# Side-chain swaps in a nanobody against a thioredoxin-like fold protein

The target is a thioredoxin-like fold domain-containing protein.

Target sequence: MTNIKILTMPGCAHCPEAKELAFKMKEEMPDLMVEVIDVSKHPEVAVQYQLMSAPGIVVNDKLEWAGGVPKENDLREKLKSY

Starting nanobody, numbered sequentially along the chain: QVQLVESGGGLVQAGGSLRLSCAASGASLSNYVMTWFRQAPGKEREFVAAVDSSGIHITYLPSVKGRFTISRDNAKNTVYLQMSSLKPEDTAVYYCGGFDEDSFRTGRLAYYWGQGTQVTVSS

The predicted pose of the binder on its target:
């Protein structure tokens, strides 16, 4: 079971795009579990994943991207590799 | 700006206990998320524990949950890691770190780190 977490912060300009991309992947992969976590309300989560810049994109508990949004195909391929 | 200094490391036998301290100067930690990381020889740095500024939101590395306790004393500008039931696998340099929670408004977190303190657990 593949899980994706989108880690957001209030000052994050690209977080809406990251969320949209995650939910698009959910449409393609209905078994994909998607969480959106505002780390300003859960600051310990930011440290747990060593997040330096939002958005953070965590796939199966591994931070794969930070500070920007990956290309759609790169995210799709990462998710399919599990 | 913020300087963090760890202390309390040393050599201990398996099953033993140690308490690490992290004293801060240059700014108050009262609005900081604080953390402990560790790095064993030849391995990447590993998250151990974190606590938010209020002390309410705490998380631990699963392998140390129930054995380690992170705490903070804002009056002393100090963070602690109480380690018990120590195992040889806990041998590492332990680093204290943190960032100001106001950084969330910028979307980028600026971490401060201490120099580390050695913990060695003999079997």
């Amino acid at each position: 079971m593949t899980n994706i977490k989108i880690l957001t912060m209030p000052g994050c300009a690209h977080c809406p795009e990251a969320k949209e991309l995650a939910f698009k992947m959910k449409e393609e992969m209905p078994d994909l579990m998607v969480e959106v976590i505002d780390v300003s309300k859960h600051p310990e989560v930011a440290v747990q994943y060593q997040l330096m810049s939002a958005p953070g994109i965590v796939v199966n508990d591994k931070l794969e991207w930070a500070g920007g949004v990956p290309k759609e195909n790169d995210l799709r391929e990462k998710l399919k590799s599990y | 700006q913020v300087q963090l200094v760890e202390s309390g490391g040393g050599l201990v036998q398996a099953g033993g206990s140690l308490r690490l301290s992290c004293a801060a100067s240059g700014a108050s930690l009262s609005n900081y998320v604080m953390t402990w990381f560790r790095q064993a020889p030849g391995k990447e740095r590993e998250f151990v524990a974190a606590v938010d500024s209020s002390g309410i939101h705490i998380t631990y590395l699963p392998s140390v949950k129930g054995r380690f306790t992170i705490s903070r004393d804002n009056a002393k500008n100090t963070v602690y890691l109480q380690m018990s039931s120590l195992k040889p696998e806990d041998t590492a340099v332990y680093y204290c770190g943190g960032f100001d929670e106001d950084s969330f408004r910028t979307g980028r977190l600026a971490y401060y780190w201490g120099q580390g303190t050695q913990v060695t657990v003999s079997s």

All structures and binding effects described here are inferred by computation, not measured.

## Step 1

Swapping binder threonine 106 to leucine and tyrosine 111 to phenylalanine, both in CDR3, gives a large predicted loss. Thr106 only grazes target Gly11, while Tyr111 lies against target Met52 and hydrogen-bonds to the Leu51 backbone. The variant cannot be placed reliably. Losing the tyrosine hydroxyl may matter, but the swaps are not separated.

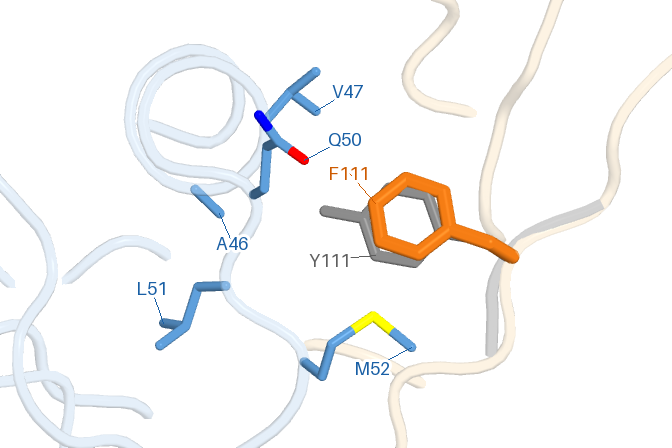
Tyrosine 111 to phenylalanine, overlaid on the earlier pose, with the old side chain gray, the new one orange and target residues including Leu51 and Met52 blue. Dashes in these pictures mark polar contacts in a single prediction; the text follows the consensus of the predictions, so the two can differ.

## Step 2

Changing binder valine 33 to alanine in CDR1 is predicted to destabilize the complex greatly. Val33 rests on target Pro43, and alanine removes two of its methyl groups. No dependable binding mode emerges, so there are no new contacts to explain the loss.

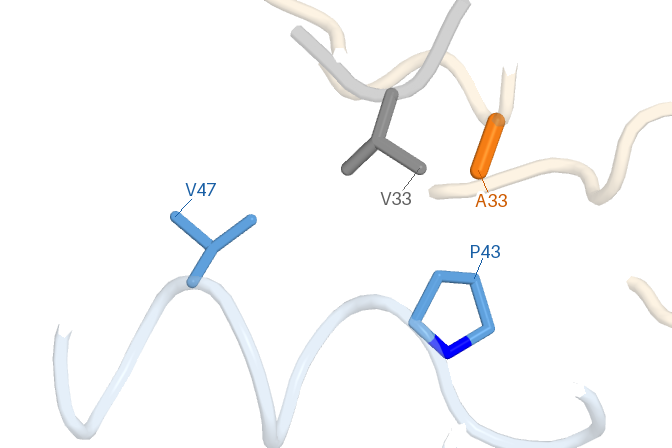
Valine 33 to alanine, beside target Pro43 and Val47.

## Step 3

With binder histidine 57 swapped to aspartate in CDR2, predicted affinity falls sharply. His57 sits against target Glu44, so aspartate would probably bring two negative charges together. The variant's placement is too uncertain to confirm this repulsion.

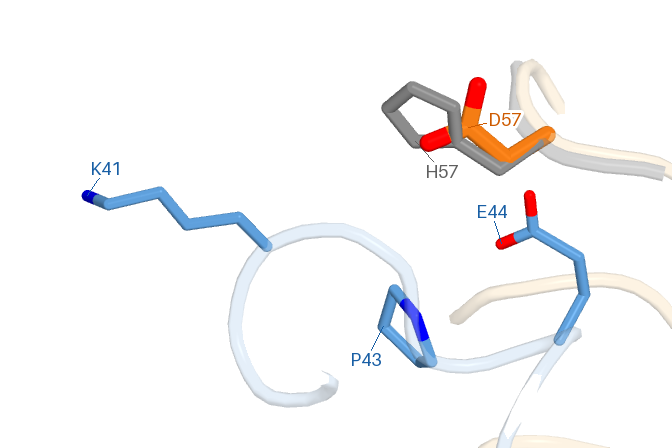
Histidine 57 to aspartate, overlaid on the earlier pose near target Lys41, Pro43 and Glu44.

## Step 4

Swapping binder phenylalanine 104 to tyrosine is predicted to be highly damaging. Phe104, in CDR3, covers target Met9, Val39, Ser40 and Pro43, and shares a backbone hydrogen bond with Gly11. Tyrosine adds only a hydroxyl, yet no reliable pose remains, suggesting that this largely nonpolar patch accepts extra polarity or length poorly.

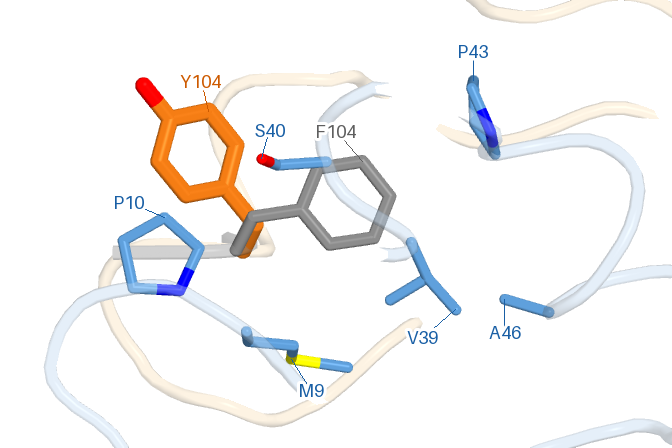
Phenylalanine 104 to tyrosine, among target Met9, Val39, Ser40 and Pro43.

## Step 5

Changing binder phenylalanine 104 to methionine and threonine 106 to serine gives a predicted loss. Met104 reaches the same target patch as the ring but lacks the backbone hydrogen bond to Gly11. Ser106, like threonine, only brushes that glycine. The missing bond or methionine's flexibility could contribute, although neither swap is isolated.

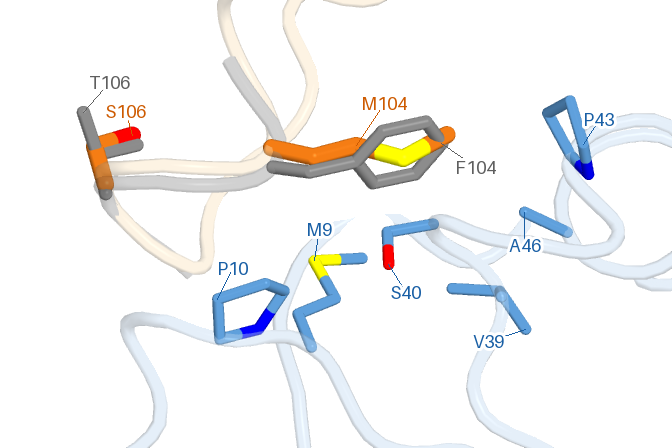
Phenylalanine 104 to methionine and threonine 106 to serine, with target Met9, Val39, Ser40 and Pro43.

## Step 6

A binder carrying phenylalanine 104 to tyrosine and leucine 109 to glutamine is predicted to bind far more weakly. Leu109, in CDR3, touches target Met9 and pairs its backbone with that of Met52. The variant has no trustworthy pose. Tyr104 alone gives a large predicted loss in step 4, so any added cost of the polar glutamine is unknown.

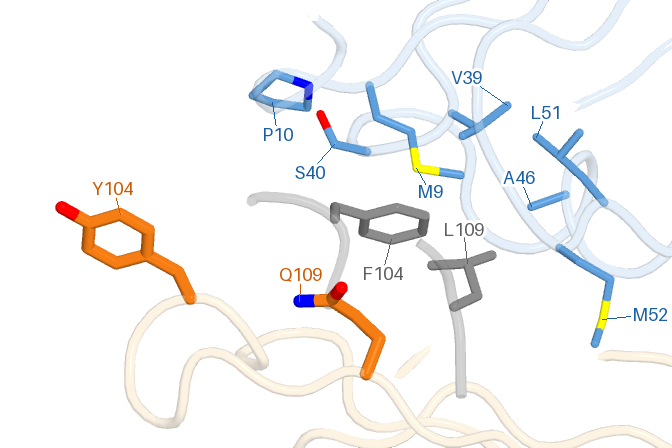
Phenylalanine 104 to tyrosine and leucine 109 to glutamine, overlaid on the earlier pose near target Met9, Val39 and Met52.

## Step 7

Predicted affinity falls steeply on swapping binder phenylalanine 104 to glutamine. An amide replaces the ring that covers target Met9, Val39 and Pro43, and the binder's position becomes uncertain. As with tyrosine, the likely cost is burying a polar group against mostly nonpolar neighbors.

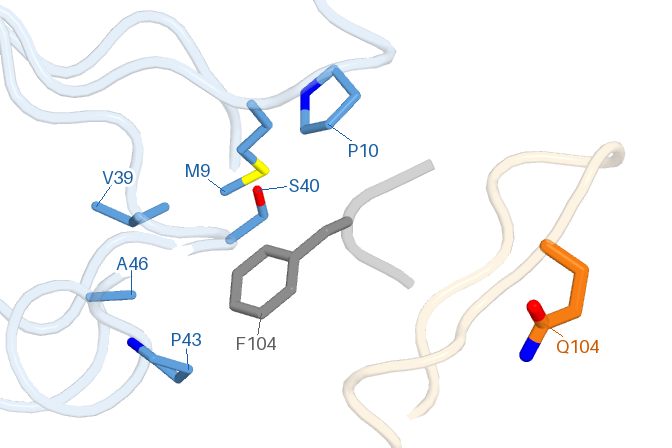
Phenylalanine 104 to glutamine, overlaid on the earlier pose near target Met9, Val39 and Pro43.

## Step 8

Swapping binder threonine 35 to methionine in CDR1 and phenylalanine 104 to leucine is predicted to destabilize the complex. Met35 still meets target Val47, and Leu104 keeps the ring's packing partners. Binder Tyr111 gains contact with target Gln50, but backbone hydrogen bonds disappear between binder 104 and target Gly11 and between binder Gly107 and target Ala54. Weaker anchoring of CDR3 may explain the result, with either swap potentially responsible.

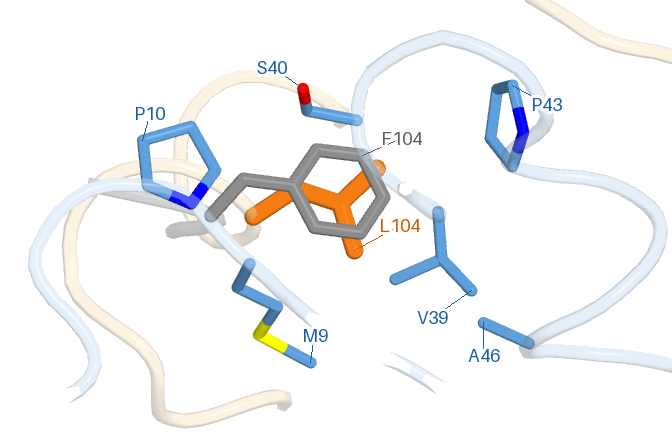
Phenylalanine 104 to leucine, among target Met9, Val39, Ser40 and Pro43.

## Step 9

Two CDR2 swaps, alanine 50 to methionine and histidine 57 to asparagine, give a large predicted loss. Binder Ala50 fits against target Glu44 and Val47, and binder His57 also touches Glu44. Methionine may crowd this helix, but the variant cannot be positioned with confidence and the asparagine could also contribute.

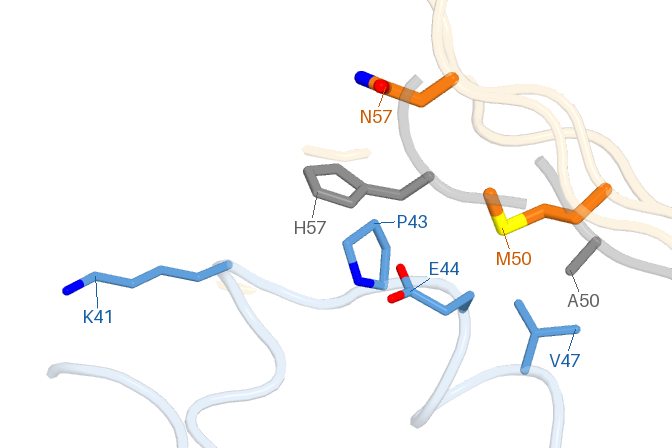
Alanine 50 to methionine and histidine 57 to asparagine, near target Glu44 and Val47.

## Step 10

Changing binder glutamate 101 to tyrosine and arginine 105 to tyrosine is predicted to be severely damaging. The original CDR3 residues only skim target Pro43 and Gly11, respectively, yet the variant yields no reliable complex. Such marginal contacts do not explain the result.

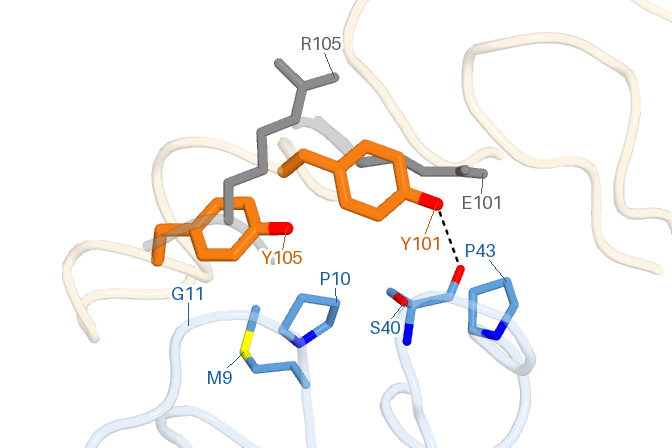
Glutamate 101 to tyrosine and arginine 105 to tyrosine, with target Gly11 and Pro43.

## Step 11

Swapping binder alanine 50 to proline is predicted to destabilize the complex strongly. Ala50 lies against target Glu44 and Val47, whereas the proline variant has no dependable placement. Proline restricts the backbone and removes an amide hydrogen, which may distort the strand leading into the CDR2 loop.

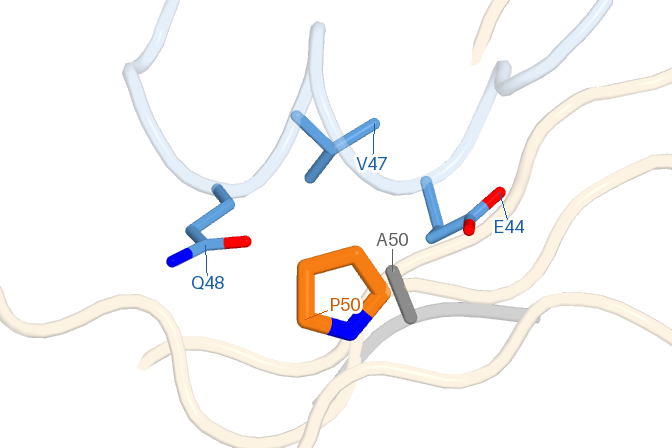
Alanine 50 to proline, overlaid on the earlier pose near target Glu44, Val47 and Gln48.

## Step 12

With tyrosine 111 changed to tryptophan, the binder is predicted to bind much more weakly. Trp111 keeps the hydrogen bond to the target's Leu51 backbone and the contact with Met52, and also reaches Val47. Elsewhere, binder His57 leaves target Glu44. The larger ring may disturb the overall fit, but the contacts hardly account for so large an effect.

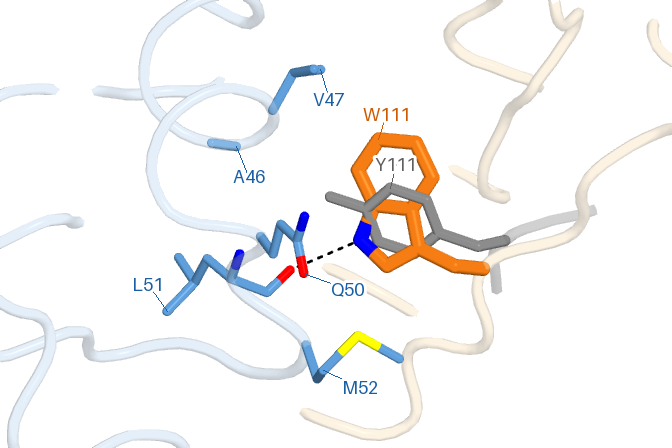
Tyrosine 111 to tryptophan, beside target Val47, Leu51 and Met52.

## Step 13

Swapping binder phenylalanine 104 to isoleucine gives a predicted gain, and this variant replaces the starting sequence as the working design. Ile104 retains target Met9 and Ser40 but, in this model, gives up Val39, Pro43 and the Gly11 hydrogen bond.

The packing also changes elsewhere. Binder Phe99 gains target Ala46, and binder Tyr111 gains target Val47 and Gln50, while binder Phe37, Phe47 and Ala50 release target Val47. A compact, beta-branched hydrophobic residue may let the rest of CDR3 settle closer to the target helix.

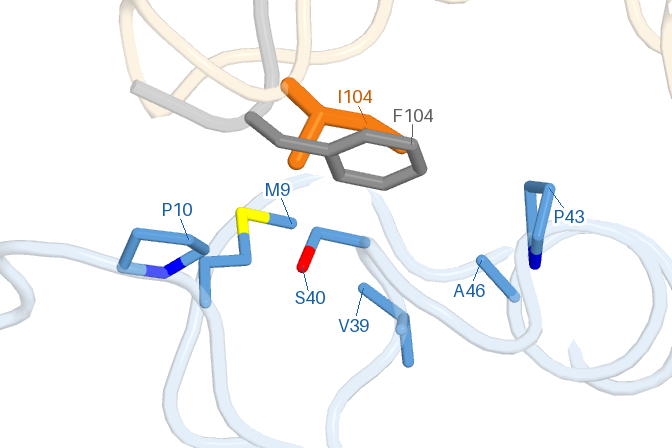
Phenylalanine 104 to isoleucine, among target Met9, Val39, Ser40 and Pro43.

## Step 14

On changing binder valine 33 to alanine and leucine 109 to isoleucine, predicted affinity rises, and both swaps join Ile104 in the working design. Ala33 keeps target Pro43 but drops Val47, which valine touches in this background. Ile109 preserves leucine's contacts with target Met9 and Met52, including the backbone hydrogen bond.

Binder His57 now reaches target His42, and binder Phe99 reaches target Pro43, possibly using room freed by alanine. The same alanine gives a large predicted loss in step 2, so its effect appears to depend on the accompanying CDR3 residues.

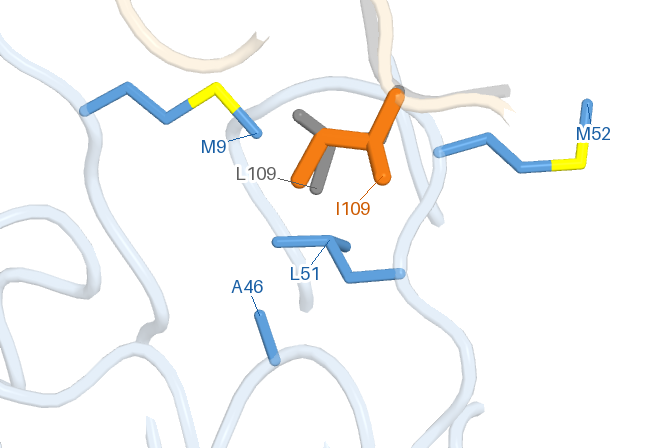
Leucine 109 to isoleucine, beside target Met9, Leu51 and Met52.

## Step 15

Swapping binder isoleucine 104 to serine brings a large predicted loss. In the working design, Ile104 touches target Met9, Val39 and Ser40. Serine keeps only Met9 and adds a hydrogen bond to the Pro10 backbone. The binder shifts, with its Thr35, Phe37 and Phe47 trading target Val47, Gln50 and Gln48 for Pro43, Val47 and Glu44, respectively. The new bond apparently cannot replace hydrophobic packing.

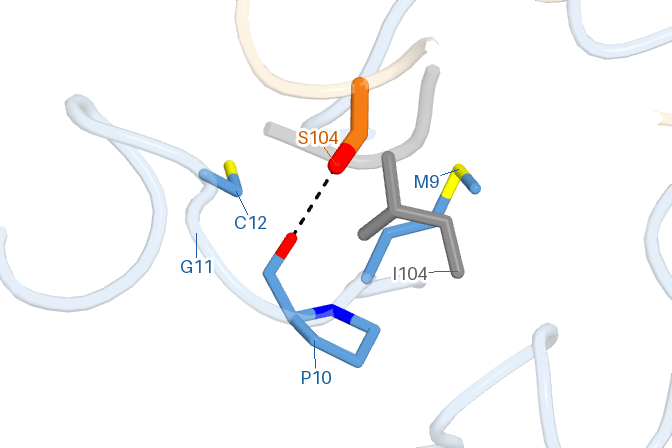
Isoleucine 104 to serine, with the old binder overlaid on the new pose near target Met9, Pro10 and Gly11.

## Step 16

Returning binder alanine 33 to valine is predicted to be damaging. Valine regains target Val47 and binder Ile104 picks up target Pro43, but binder Phe99 loses that proline and binder His57 loses target His42. This single swap shows that the predictions prefer alanine when Ile104 and Ile109 are present, perhaps because it leaves room for Phe99.

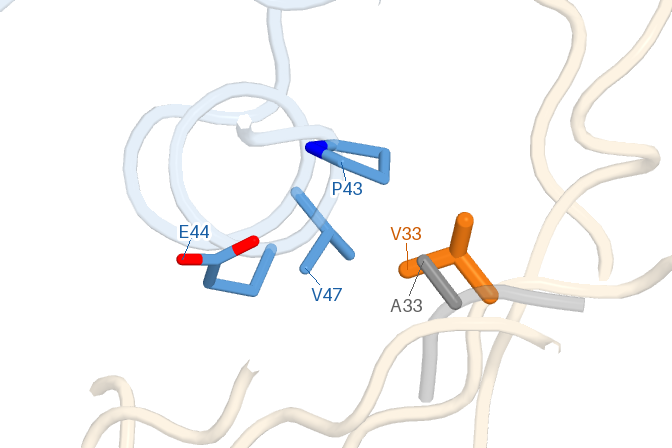
Alanine 33 to valine, beside target Pro43, Glu44 and Val47.

## Step 17

A binder with phenylalanine 99 to valine and glycine 107 to leucine, both in CDR3, is predicted to bind more weakly. Phe99 spans target Pro43, Ala46 and Val47, whereas valine reaches only Val47. Leu107 presses on target Met9, which glycine merely grazes. Binder Ile104 gains target Pro43, but binder Thr59 leaves target Glu44 and binder Ile109 loses its backbone bond to target Met52. Reduced helix coverage or a disturbed loop could each be responsible.

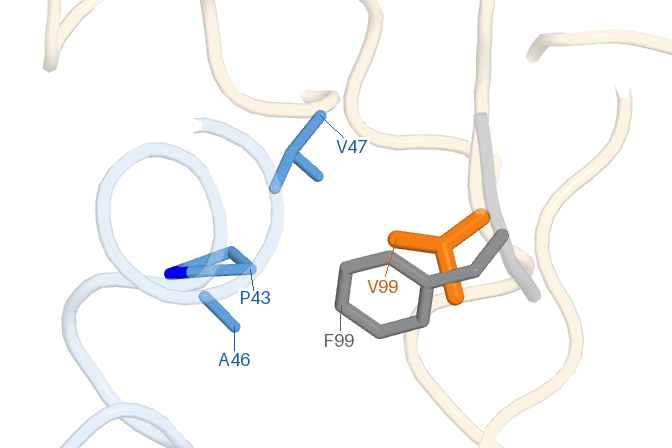
Phenylalanine 99 to valine, facing target Pro43, Ala46 and Val47.

## Step 18

After swapping binder glycine 107 to asparagine and tyrosine 111 to tryptophan, predicted affinity falls sharply. Asn107 meets target Met9, Ser53 and Ala54 and hydrogen-bonds to the Ala54 backbone. Tyr111 bonds to the backbones of target Ala46 and Leu51, whereas tryptophan keeps only the Leu51 bond and trades packing against Leu51 and Met52 for Ala46.

Binder Ala50 regains target Val47, but binder His57, Thr59 and Phe99 lose target His42, Glu44 and Pro43, respectively. Step 12 makes tryptophan a plausible cause, while the asparagine's effect remains unresolved.

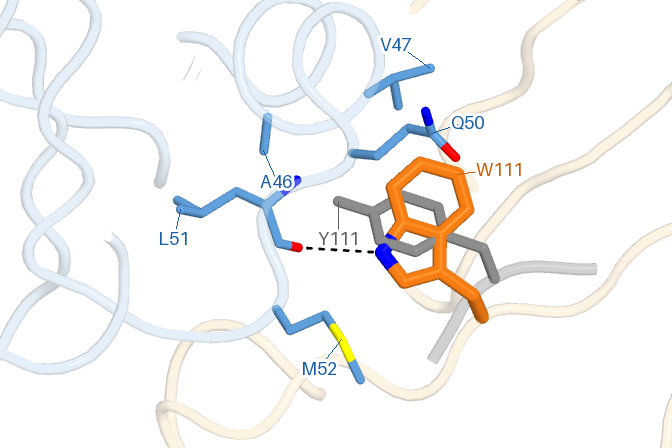
Tyrosine 111 to tryptophan, among target Ala46, Gln50, Leu51 and Met52.

## The final design and what the target favors

The best design is the working design from step 14, carrying valine 33 to alanine, phenylalanine 104 to isoleucine and leucine 109 to isoleucine. It is predicted to bind far more tightly than the starting nanobody, and its interface is modelled with confidence.

Final sequence: QVQLVESGGGLVQAGGSLRLSCAASGASLSNYAMTWFRQAPGKEREFVAAVDSSGIHITYLPSVKGRFTISRDNAKNTVYLQMSSLKPEDTAVYYCGGFDEDSIRTGRIAYYWGQGTQVTVSS

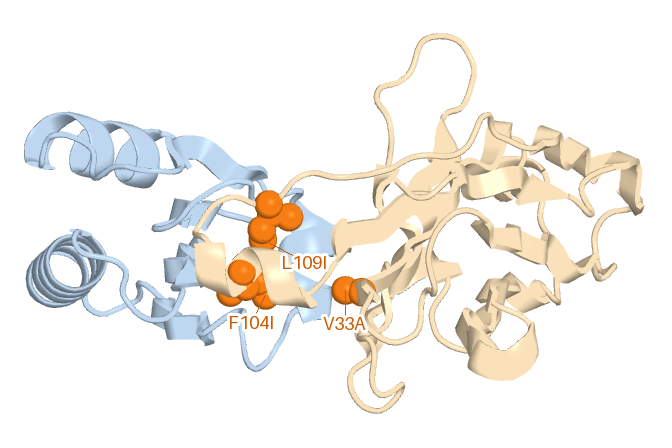
The final complex, with the target pale blue, the binder pale orange and the side chains that differ from the start as orange spheres.

The predictions favor a binder whose CDR3 supplies closely fitted nonpolar packing. At binder position 104, facing target Met9, Val39 and Ser40, they prefer isoleucine to phenylalanine. Methionine and leucine, tested only alongside other swaps, bring no predicted gain. Binder Ile109 covers target Met9 and Met52 and pairs with the Met52 backbone, although its advantage over leucine is not established. At binder position 111, tyrosine suits the end of the target helix, combining ring packing with hydrogen bonds to the Ala46 and Leu51 backbones.

Along that helix, the favored arrangement has binder Phe99 spanning target Pro43, Ala46 and Val47, with a small Ala33 nearby when both isoleucines are present. It retains binder Ala50 and His57 against target Glu44.

The predictions argue against polar side chains at binder position 104, tryptophan at 111, proline at 50 and a negative charge at 57. Paired swaps also suggest caution in shrinking Phe99, enlarging Gly107 or replacing Glu101 and Arg105 together. An added local contact is not enough: the predictions favor side chains that let the rest of the interface stay well seated.